An acidic surface is an awkward thing to bind: its carboxylates and exposed backbone groups are comfortable in water, and a binder has to replace whatever hydration it displaces. That was the problem on this carrier domain-containing protein from Bacteriovoracales, where the site ran across helix and loop and mixed acidic side chains with an exposed tyrosine. The binder was a nanobody. All structures and outcomes here came from a structural model, so they are plausible predictions that remain unverified.

Target sequence: MSSSLDIFKRIITDTEDIFIRIPITEIAGKEKLNDDLGIDSLGKVNLFYEISDELETGDDEDVAVSWSTVDDVLRYIDENKS

Starting nanobody: QVQLVESGGGLVRTGGSLRLSCAASGSTSRILIWKWYRQAPGLQREWIATIYRKGGVNYASSVEGRFTGSRENEETVYLYLNNLEPEDTAVYYCEVILRGTAEKYWGQGTQVTVSS

Here is the predicted structure of the unmutated complex.
Amino acid sequence: MSSSLDIFKRIITDTEDIFIRIPITEIAGKEKLNDDLGIDSLGKVNLFYEISDELETGDDEDVAVSWSTVDDVLRYIDENKS
Amino acid sequence: QVQLVESGGGLVRTGGSLRLSCAASGSTSRILIWKWYRQAPGLQREWIATIYRKGGVNYASSVEGRFTGSRENEETVYLYLNNLEPEDTAVYYCEVILRGTAEKYWGQGTQVTVSS
């Protein structure tokens, strides 16, 4: 079973519409989505739907409003990957 | 730009079945997620099902076990309505969410009427 970080990195790598401004190998979890990675509000919605499609989650996009760090996203992935 | 056309609605007796279709045209390669909703007279729109690119489906509890969503291809999804009851009477809508922009498009809806 892939770790939540591995799943996150795979989604970022496989998704043409999500760009990050640091090397993907440097992502460990504490990075801020906007300030460190360059993922703004639209990017968070895009990321949410890619994760939702990958894991077939039933949540609304409002879940992603509270995400500020990679760890916030990893927690969501971890809660839904099984 | 994506246009959606729902079809397959009609009048059916209690206990009957229908297959609804949602056909997309335009920039369909950008479609990520498909959803079905319905709206009965005097009620708010109700989420029914979400269909993912890999073919999985999440259902509202009100229809689970009776309705089946499926993806035919990148441009068409179905909703099979079984064991229909008068409370299922509504206009049924599909919605798509586009990758990258998160834009949402809706169809005009198709009427389902269930008689006793």
């Amino acid at each position: 079973m892939s770790s939540s970080l591995d799943i996150f990195k795979r989604i970022i790598t496989d998704t043409e519409d999500i760009f990050i401004r640091i090397p993907i190998t440097e992502i460990a979890g504490k990075e801020k989505l906007n300030d460190d990675l360059g993922i703004d509000s639209l990017g968070k919605v895009n990321l949410f739907y890619e994760i939702s499609d990958e894991l077939e989650t039933g949540d609304d996009e409002d879940v992603a409003v509270s995400w500020s760090t990679v760890d916030d996203v990893l927690r969501y992935i971890d809660e839904n990957k099984s | 730009q994506v246009q959606l056309v729902e079809s397959g609605g009609g009048l059916v007796r209690t206990g009957g079945s229908l297959r609804l279709s949602c056909a997309a045209s335009g920039s369909t390669s950008r479609i990520l997620i498909w959803k079905w909703y319905r709206q009965a007279p005097g009620l708010q729109r109700e989420w029914i099902a979400t269909i993912y690119r890999k073919g999985g489906v999440n259902y509202a509890s009100s229809v689970e076990g009776r309705f089946t969503g499926s993806r035919e291809n990148e441009e068409t999804v179905y909703l099979y309505l079984n064991n229909l009851e008068p409370e299922d009477t509504a206009v049924y809508y599909c919605e798509v969410i586009l990758r990258g922009t998160a834009e949402k498009y809706w169809g005009q809806g198709t009427q389902v009427t269930v008689s006793s």

Numbering is sequential along each chain, with no antibody scheme. Every replacement was made in the nanobody, on the running best, which was initially the starting design.

The first mutant, p.Arg99Tyr in CDR3, underperformed in silico. Arginine had formed a salt bridge with target Glu50, whereas tyrosine hydrogen-bonded to target Glu16. A neutral hydrogen bond was probably poor compensation for the charge pair, and Arg99 stayed.

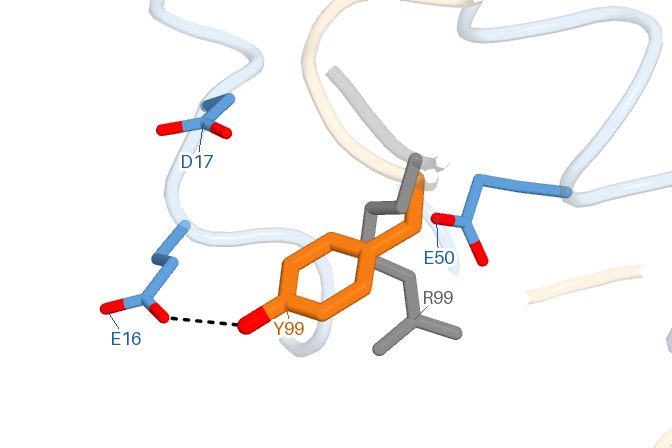
p.Arg99Tyr near target Glu16, Asp17 and Glu50, with the old side chain gray, the new one orange and target residues blue. Here and below, any dashes link polar atoms that lie close in one sampled model; only those that persist from model to model count as bonds in the text.

With p.Gly56His in CDR2, computed binding fell sharply. Glycine's backbone had hydrogen-bonded to target Glu56; histidine merely rested against that residue. Elsewhere, binder Lys54 gained a salt bridge to target Glu54 and binder Ala102 met target Val45, while binder Ile33 lost target Asp53. The side chain may have prevented the close approach that the backbone bond required.

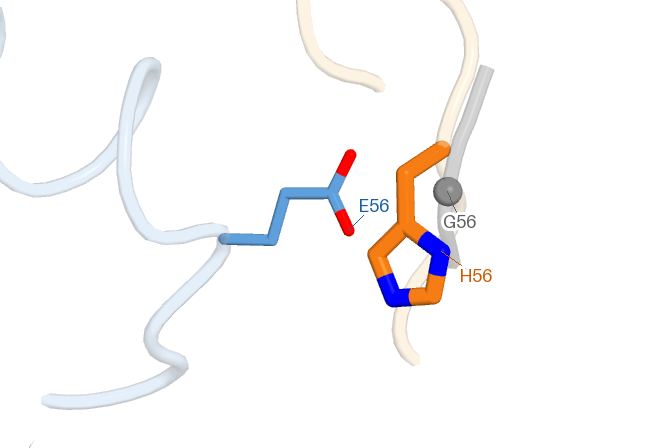
p.Gly56His beside target Glu56.

Computed binding went down with p.Arg53Lys in CDR2. Lysine preserved the charge and the backbone hydrogen bond to target Asp53, but lost arginine's packing against it. The same peripheral shifts appeared as in the previous mutant, and binder Lys54 also leaned on target Asp53. Positive charge alone evidently did not satisfy this position.

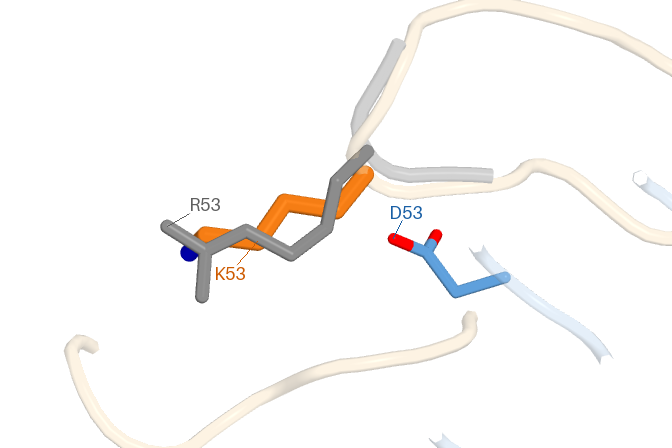
p.Arg53Lys beside target Asp53.

At the same position, p.Arg53Thr outperformed the starting design in silico and became the running best. Threonine kept the backbone bond to target Asp53 and added a side-chain hydrogen bond to it. A short, well-placed hydroxyl apparently served this carboxylate better than a long cation that formed no salt bridge.

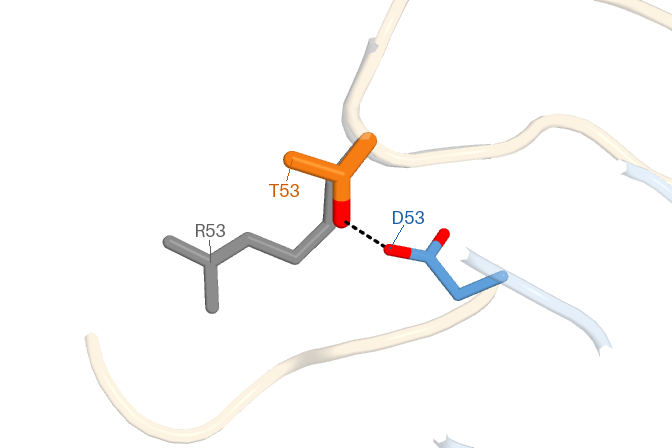
p.Arg53Thr beside target Asp53.

Next, p.Thr53His lowered computed binding. The backbone bond to target Asp53 survived, but the side-chain bond disappeared. Histidine can donate hydrogen bonds too, so reach and geometry were the likely difficulty. Threonine was retained.

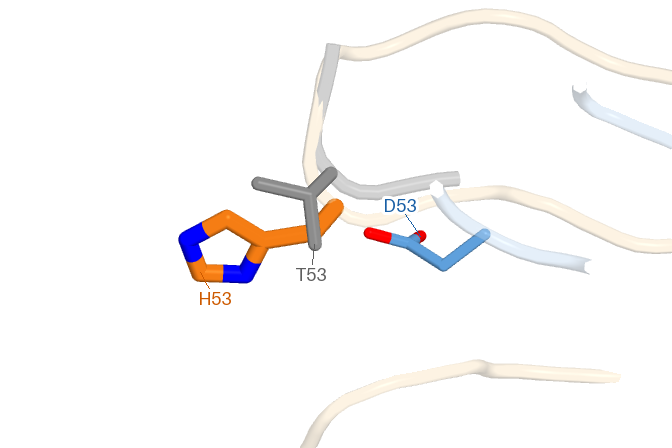
p.Thr53His beside target Asp53.

The pair p.Lys54Tyr in CDR2 and p.Thr101Ala in CDR3 underperformed in silico. Lysine had lain against target Glu54 and hydrogen-bonded to its backbone, while tyrosine only grazed target Asp53 and Glu56. Binder position 101 was marginal to target Leu42 and Asn46 with either residue. The contacts pointed toward the lysine's loss, though this mutant could not separate the replacements.

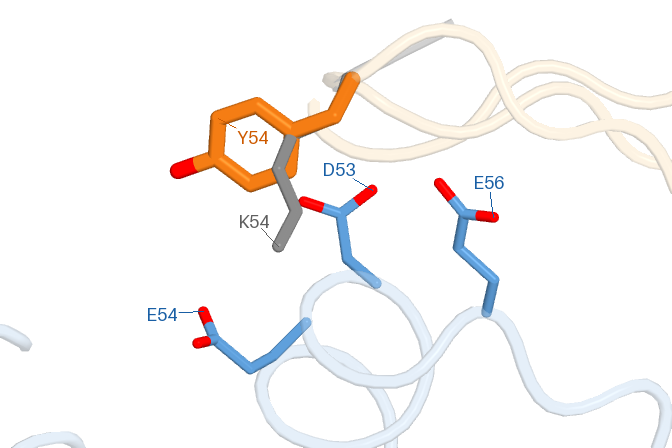
p.Lys54Tyr near target Asp53, Glu54 and Glu56.

Computed binding was essentially unchanged by p.Asn58Arg in CDR2. Asparagine had hydrogen-bonded to the backbone of target Glu56 and Thr57 and touched target Gly58. Arginine kept the Glu56 bond and lay along Thr57 and Gly58, seemingly an even trade of hydrogen bonding for packing. It was not adopted at this point.

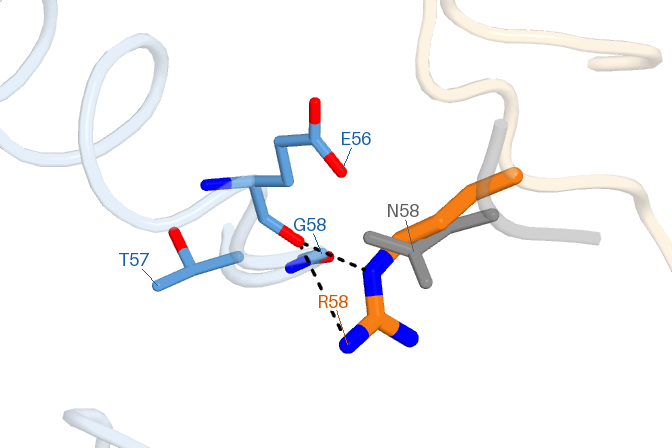
p.Asn58Arg alongside target Glu56, Thr57 and Gly58.

The p.Gly56Tyr mutant underperformed badly in silico. Like histidine, tyrosine exchanged the backbone bond to target Glu56 for simple contact, and binder Asn58 also lost its bonds to the backbone of target Glu56 and Thr57. Both rings probably disturbed a close fit between the loops.

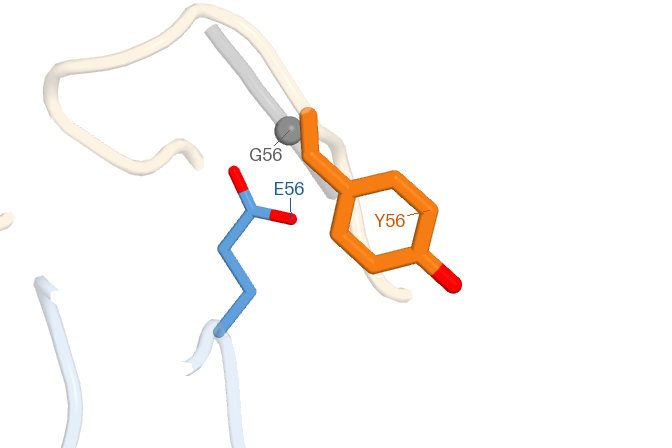
p.Gly56Tyr beside target Glu56.

On its own, p.Lys54Phe brought computed binding down. Lysine's packing and hydrogen bond with target Glu54 vanished, and phenylalanine found no lasting partner. A ring with neither charge nor donor had little to offer this acidic edge, which supported the suspicion about tyrosine here.

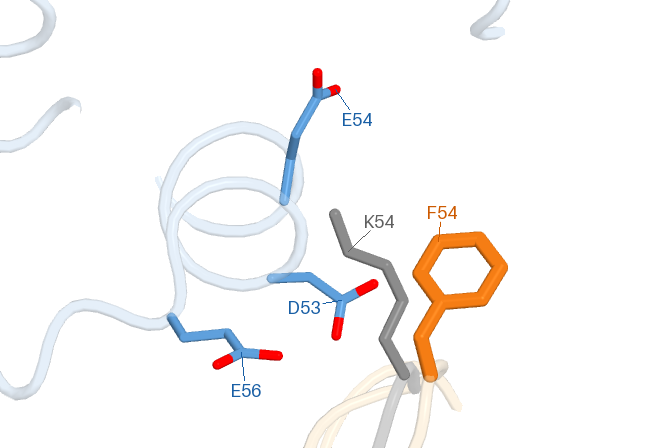
p.Lys54Phe near target Asp53, Glu54 and Glu56.

Trimming CDR3 with p.Ile97Val made no clear difference in silico. Both residues sat against target Tyr49, suggesting that a slightly smaller branched hydrophobe could cover the ring adequately. The running best kept isoleucine.

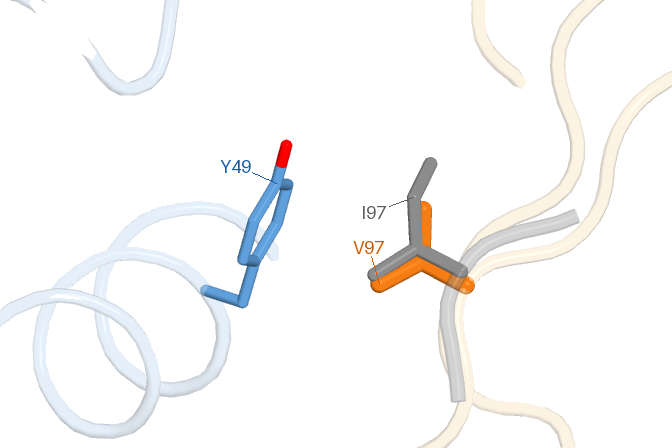
p.Ile97Val beside target Tyr49.

Together, p.Tyr52His and p.Asn58Arg in CDR2 raised computed binding, and both were carried forward. Histidine preserved tyrosine's contacts with target Ser52, Asp53 and Glu56 and its hydrogen bond to the backbone of target Thr57, while adding a hydrogen bond to Asp53. Arginine behaved as before, and the binder's framework Trp47 now reached target Gly58. Since arginine alone had been neutral, the compact, polar histidine was the likelier contributor, although it may have needed its partner.

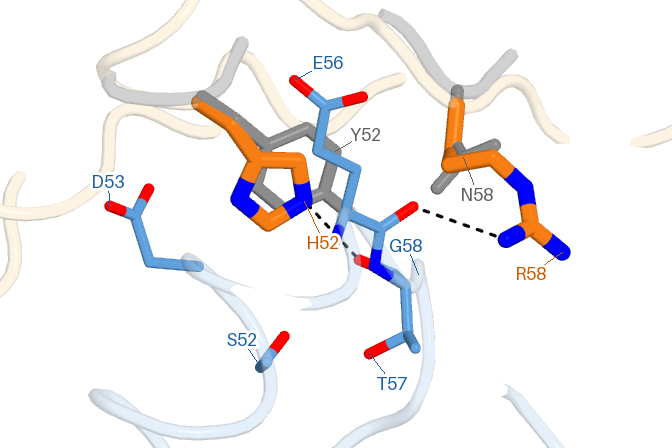
p.Tyr52His and p.Asn58Arg with target Ser52, Asp53, Glu56, Thr57 and Gly58.

In CDR3, p.Ala102Ser left computed binding about level and was not kept. Alanine had only brushed target Leu42, Val45 and Asn46; serine hydrogen-bonded to Asn46 and touched target Tyr49. The new contacts brought no evident benefit, perhaps because they only repaid the cost of taking a hydroxyl out of water.

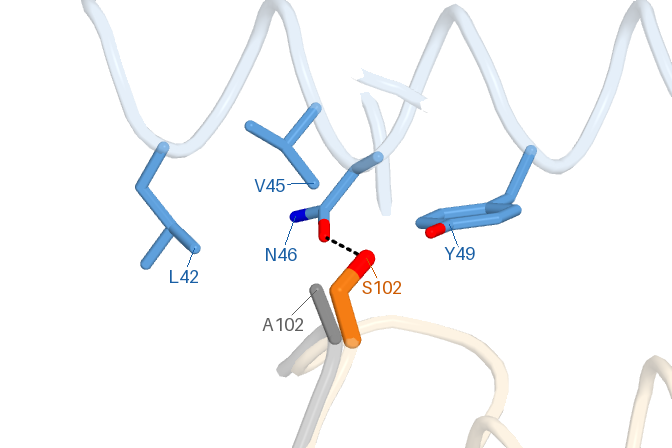
p.Ala102Ser near target Leu42, Val45, Asn46 and Tyr49.

A steep drop in computed binding followed p.His52Arg. Histidine had nestled among target Ser52, Asp53 and Glu56, bonding to Asp53 and the Thr57 backbone. With arginine, the model could not place the nanobody reliably, so there were no new contacts to interpret. Plausibly this spot needed a ring's shape more than a complementary charge.

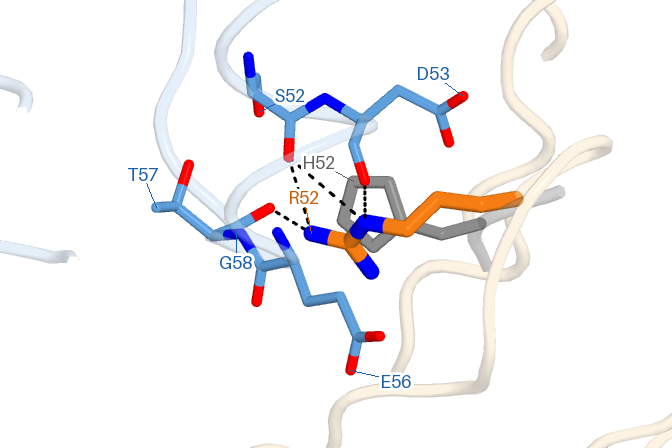
p.His52Arg with target Ser52, Asp53, Glu56, Thr57 and Gly58.

The p.Lys54Arg mutant performed on a par with the running best in silico. Lysine had bonded to the backbone of target Glu54 and touched target Glu56; arginine kept that bond and formed salt bridges with both glutamates. Exposed salt bridges often yield little net energy, which may explain the tie. Lysine remained.

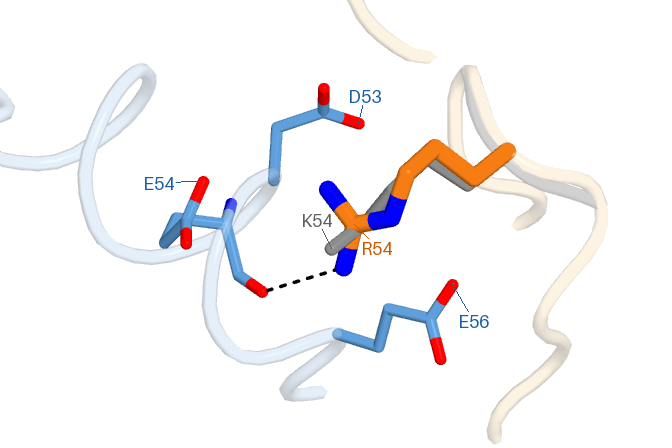
p.Lys54Arg near target Asp53, Glu54 and Glu56.

Combining p.Arg30Asn in CDR1 with p.His52Lys sent computed binding far down. Binder Arg30 had formed a salt bridge with target Asp17, and His52 had bonded to target Asp53 and Thr57, but the mutant gave no trustworthy arrangement of the complex. Lysine may have shared arginine's problem at position 52, though neither replacement was tested alone.

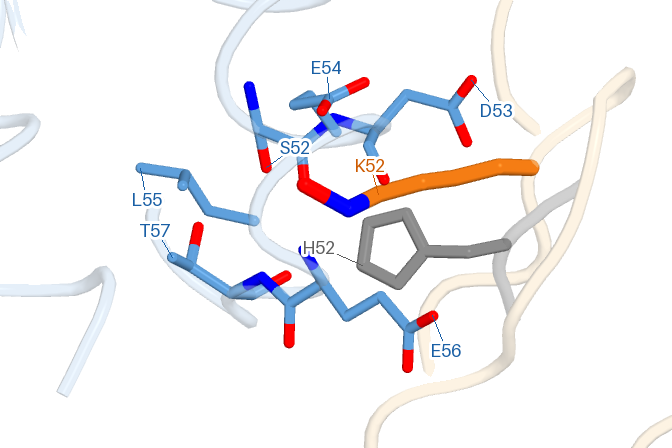
p.His52Lys with the target stretch from Ser52 to Thr57.

Back in CDR3, p.Arg99Phe underperformed by a wide margin in silico. The salt bridge to target Glu50 gave way to a glancing contact. Both aromatics tried here had removed the charge pair, and phenylalanine lacked even a hydroxyl to offer the nearby acids.

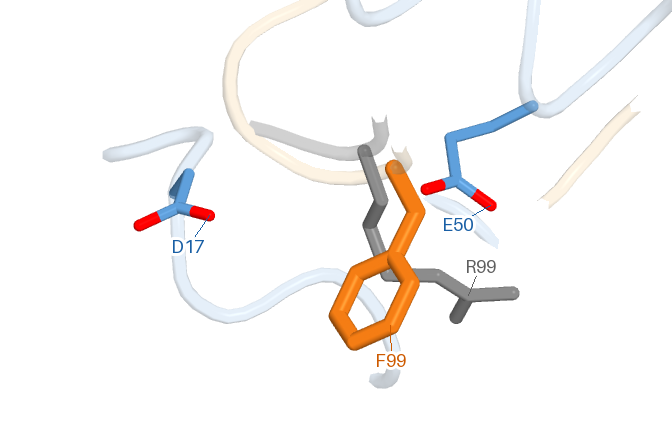
p.Arg99Phe near target Asp17 and Glu50.

Computed binding plunged with p.Gly100Asp and p.Ala102Asp, both in CDR3. Glycine's backbone had hydrogen-bonded to target Asn46, and alanine had skimmed target Leu42, Val45 and Asn46. No dependable pose emerged afterward. Repulsion from the acidic target, carboxylates beside hydrophobic residues, or loss of glycine's flexibility could each have contributed.

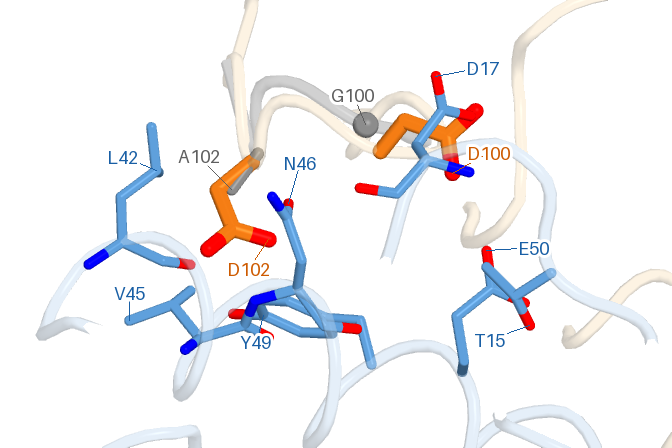
p.Gly100Asp and p.Ala102Asp laid onto the earlier design's pose, near target Thr15, Asp17, Leu42, Val45, Asn46, Tyr49 and Glu50.

In CDR1, p.Leu32Phe outperformed the running best in silico and took its place. Phenylalanine met the same target residues as leucine: Tyr49, Glu50 and Asp53. Binder Lys54 gained a salt bridge to target Glu54 and binder Ile33 lost target Asp53, but those shifts had also occurred in poorer mutants. More likely, the broad ring covered the tyrosine and adjoining helix surface better.

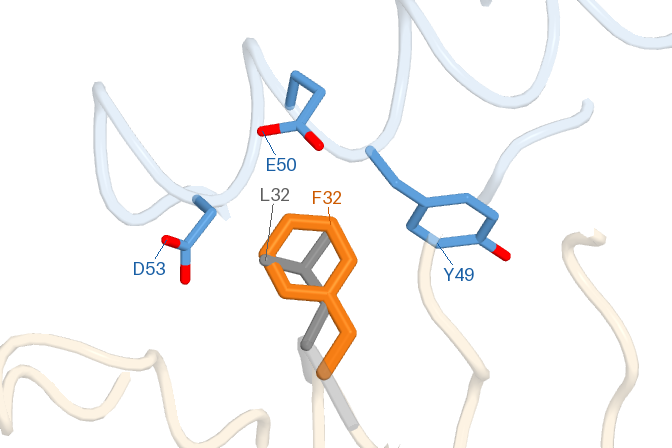
p.Leu32Phe against target Tyr49, Glu50 and Asp53.

With p.Thr50His in CDR2, computed binding dropped heavily. Threonine had scarcely reached target Thr57 and Gly58, whereas histidine pressed against Gly58. Binder Lys35 also gained a hydrogen bond to target Tyr49, and binder Arg58 settled against target Glu56. These added contacts did not explain the loss; crowding was one possibility. Threonine stayed.

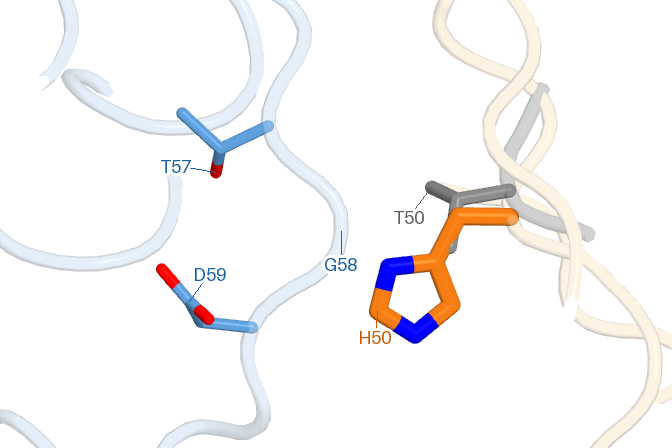
p.Thr50His near target Thr57, Gly58 and Asp59.

The best design overall carried p.Leu32Phe, p.Tyr52His, p.Arg53Thr and p.Asn58Arg. It far outperformed the starting nanobody in silico, and its interface was predicted with confidence.

Final nanobody: QVQLVESGGGLVRTGGSLRLSCAASGSTSRIFIWKWYRQAPGLQREWIATIHTKGGVRYASSVEGRFTGSRENEETVYLYLNNLEPEDTAVYYCEVILRGTAEKYWGQGTQVTVSS

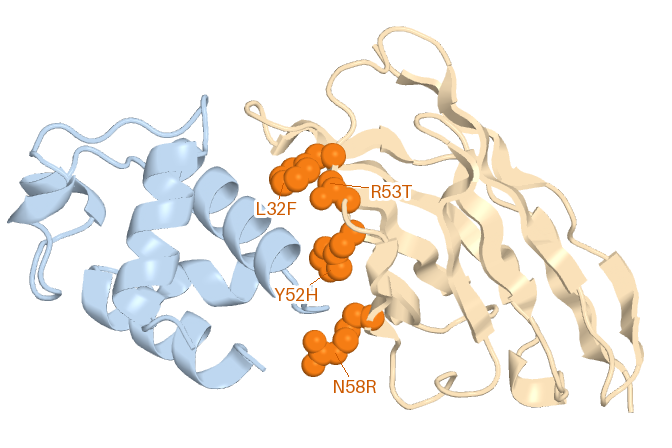
The final complex, with the target pale blue, the binder pale orange and side chains that differ from the start as orange spheres.

For this target, the predictions favor compact hydrogen-bond donors around its Asp53, supplied by binder His52 and Thr53. They favor hydrophobic cover over its Tyr49, with phenylalanine at binder position 32, isoleucine at 33 and either isoleucine or valine at 97. Along the target's Glu56 to Gly58 loop, they favor a backbone bond from binder Gly56, a small residue at binder position 50 and a donor such as asparagine or arginine at 58.

Positive charge is favored in specific places: binder Arg99 against target Glu50, and lysine or arginine at binder position 54 beside target Glu54. Binder Arg30 and Lys104 also paired with target Asp17 and Glu61, and binder Gly100 bonded to target Asn46, though none of these was tested in isolation.

On the binder, the predictions argue against rings at positions 50 and 56, aromatics in place of the cations at 54 and 99, long cations at 52, and the pair of aspartates at 100 and 102. Despite the target's acidity, they favor a side chain that fits its local partner over one that merely adds charge or contacts.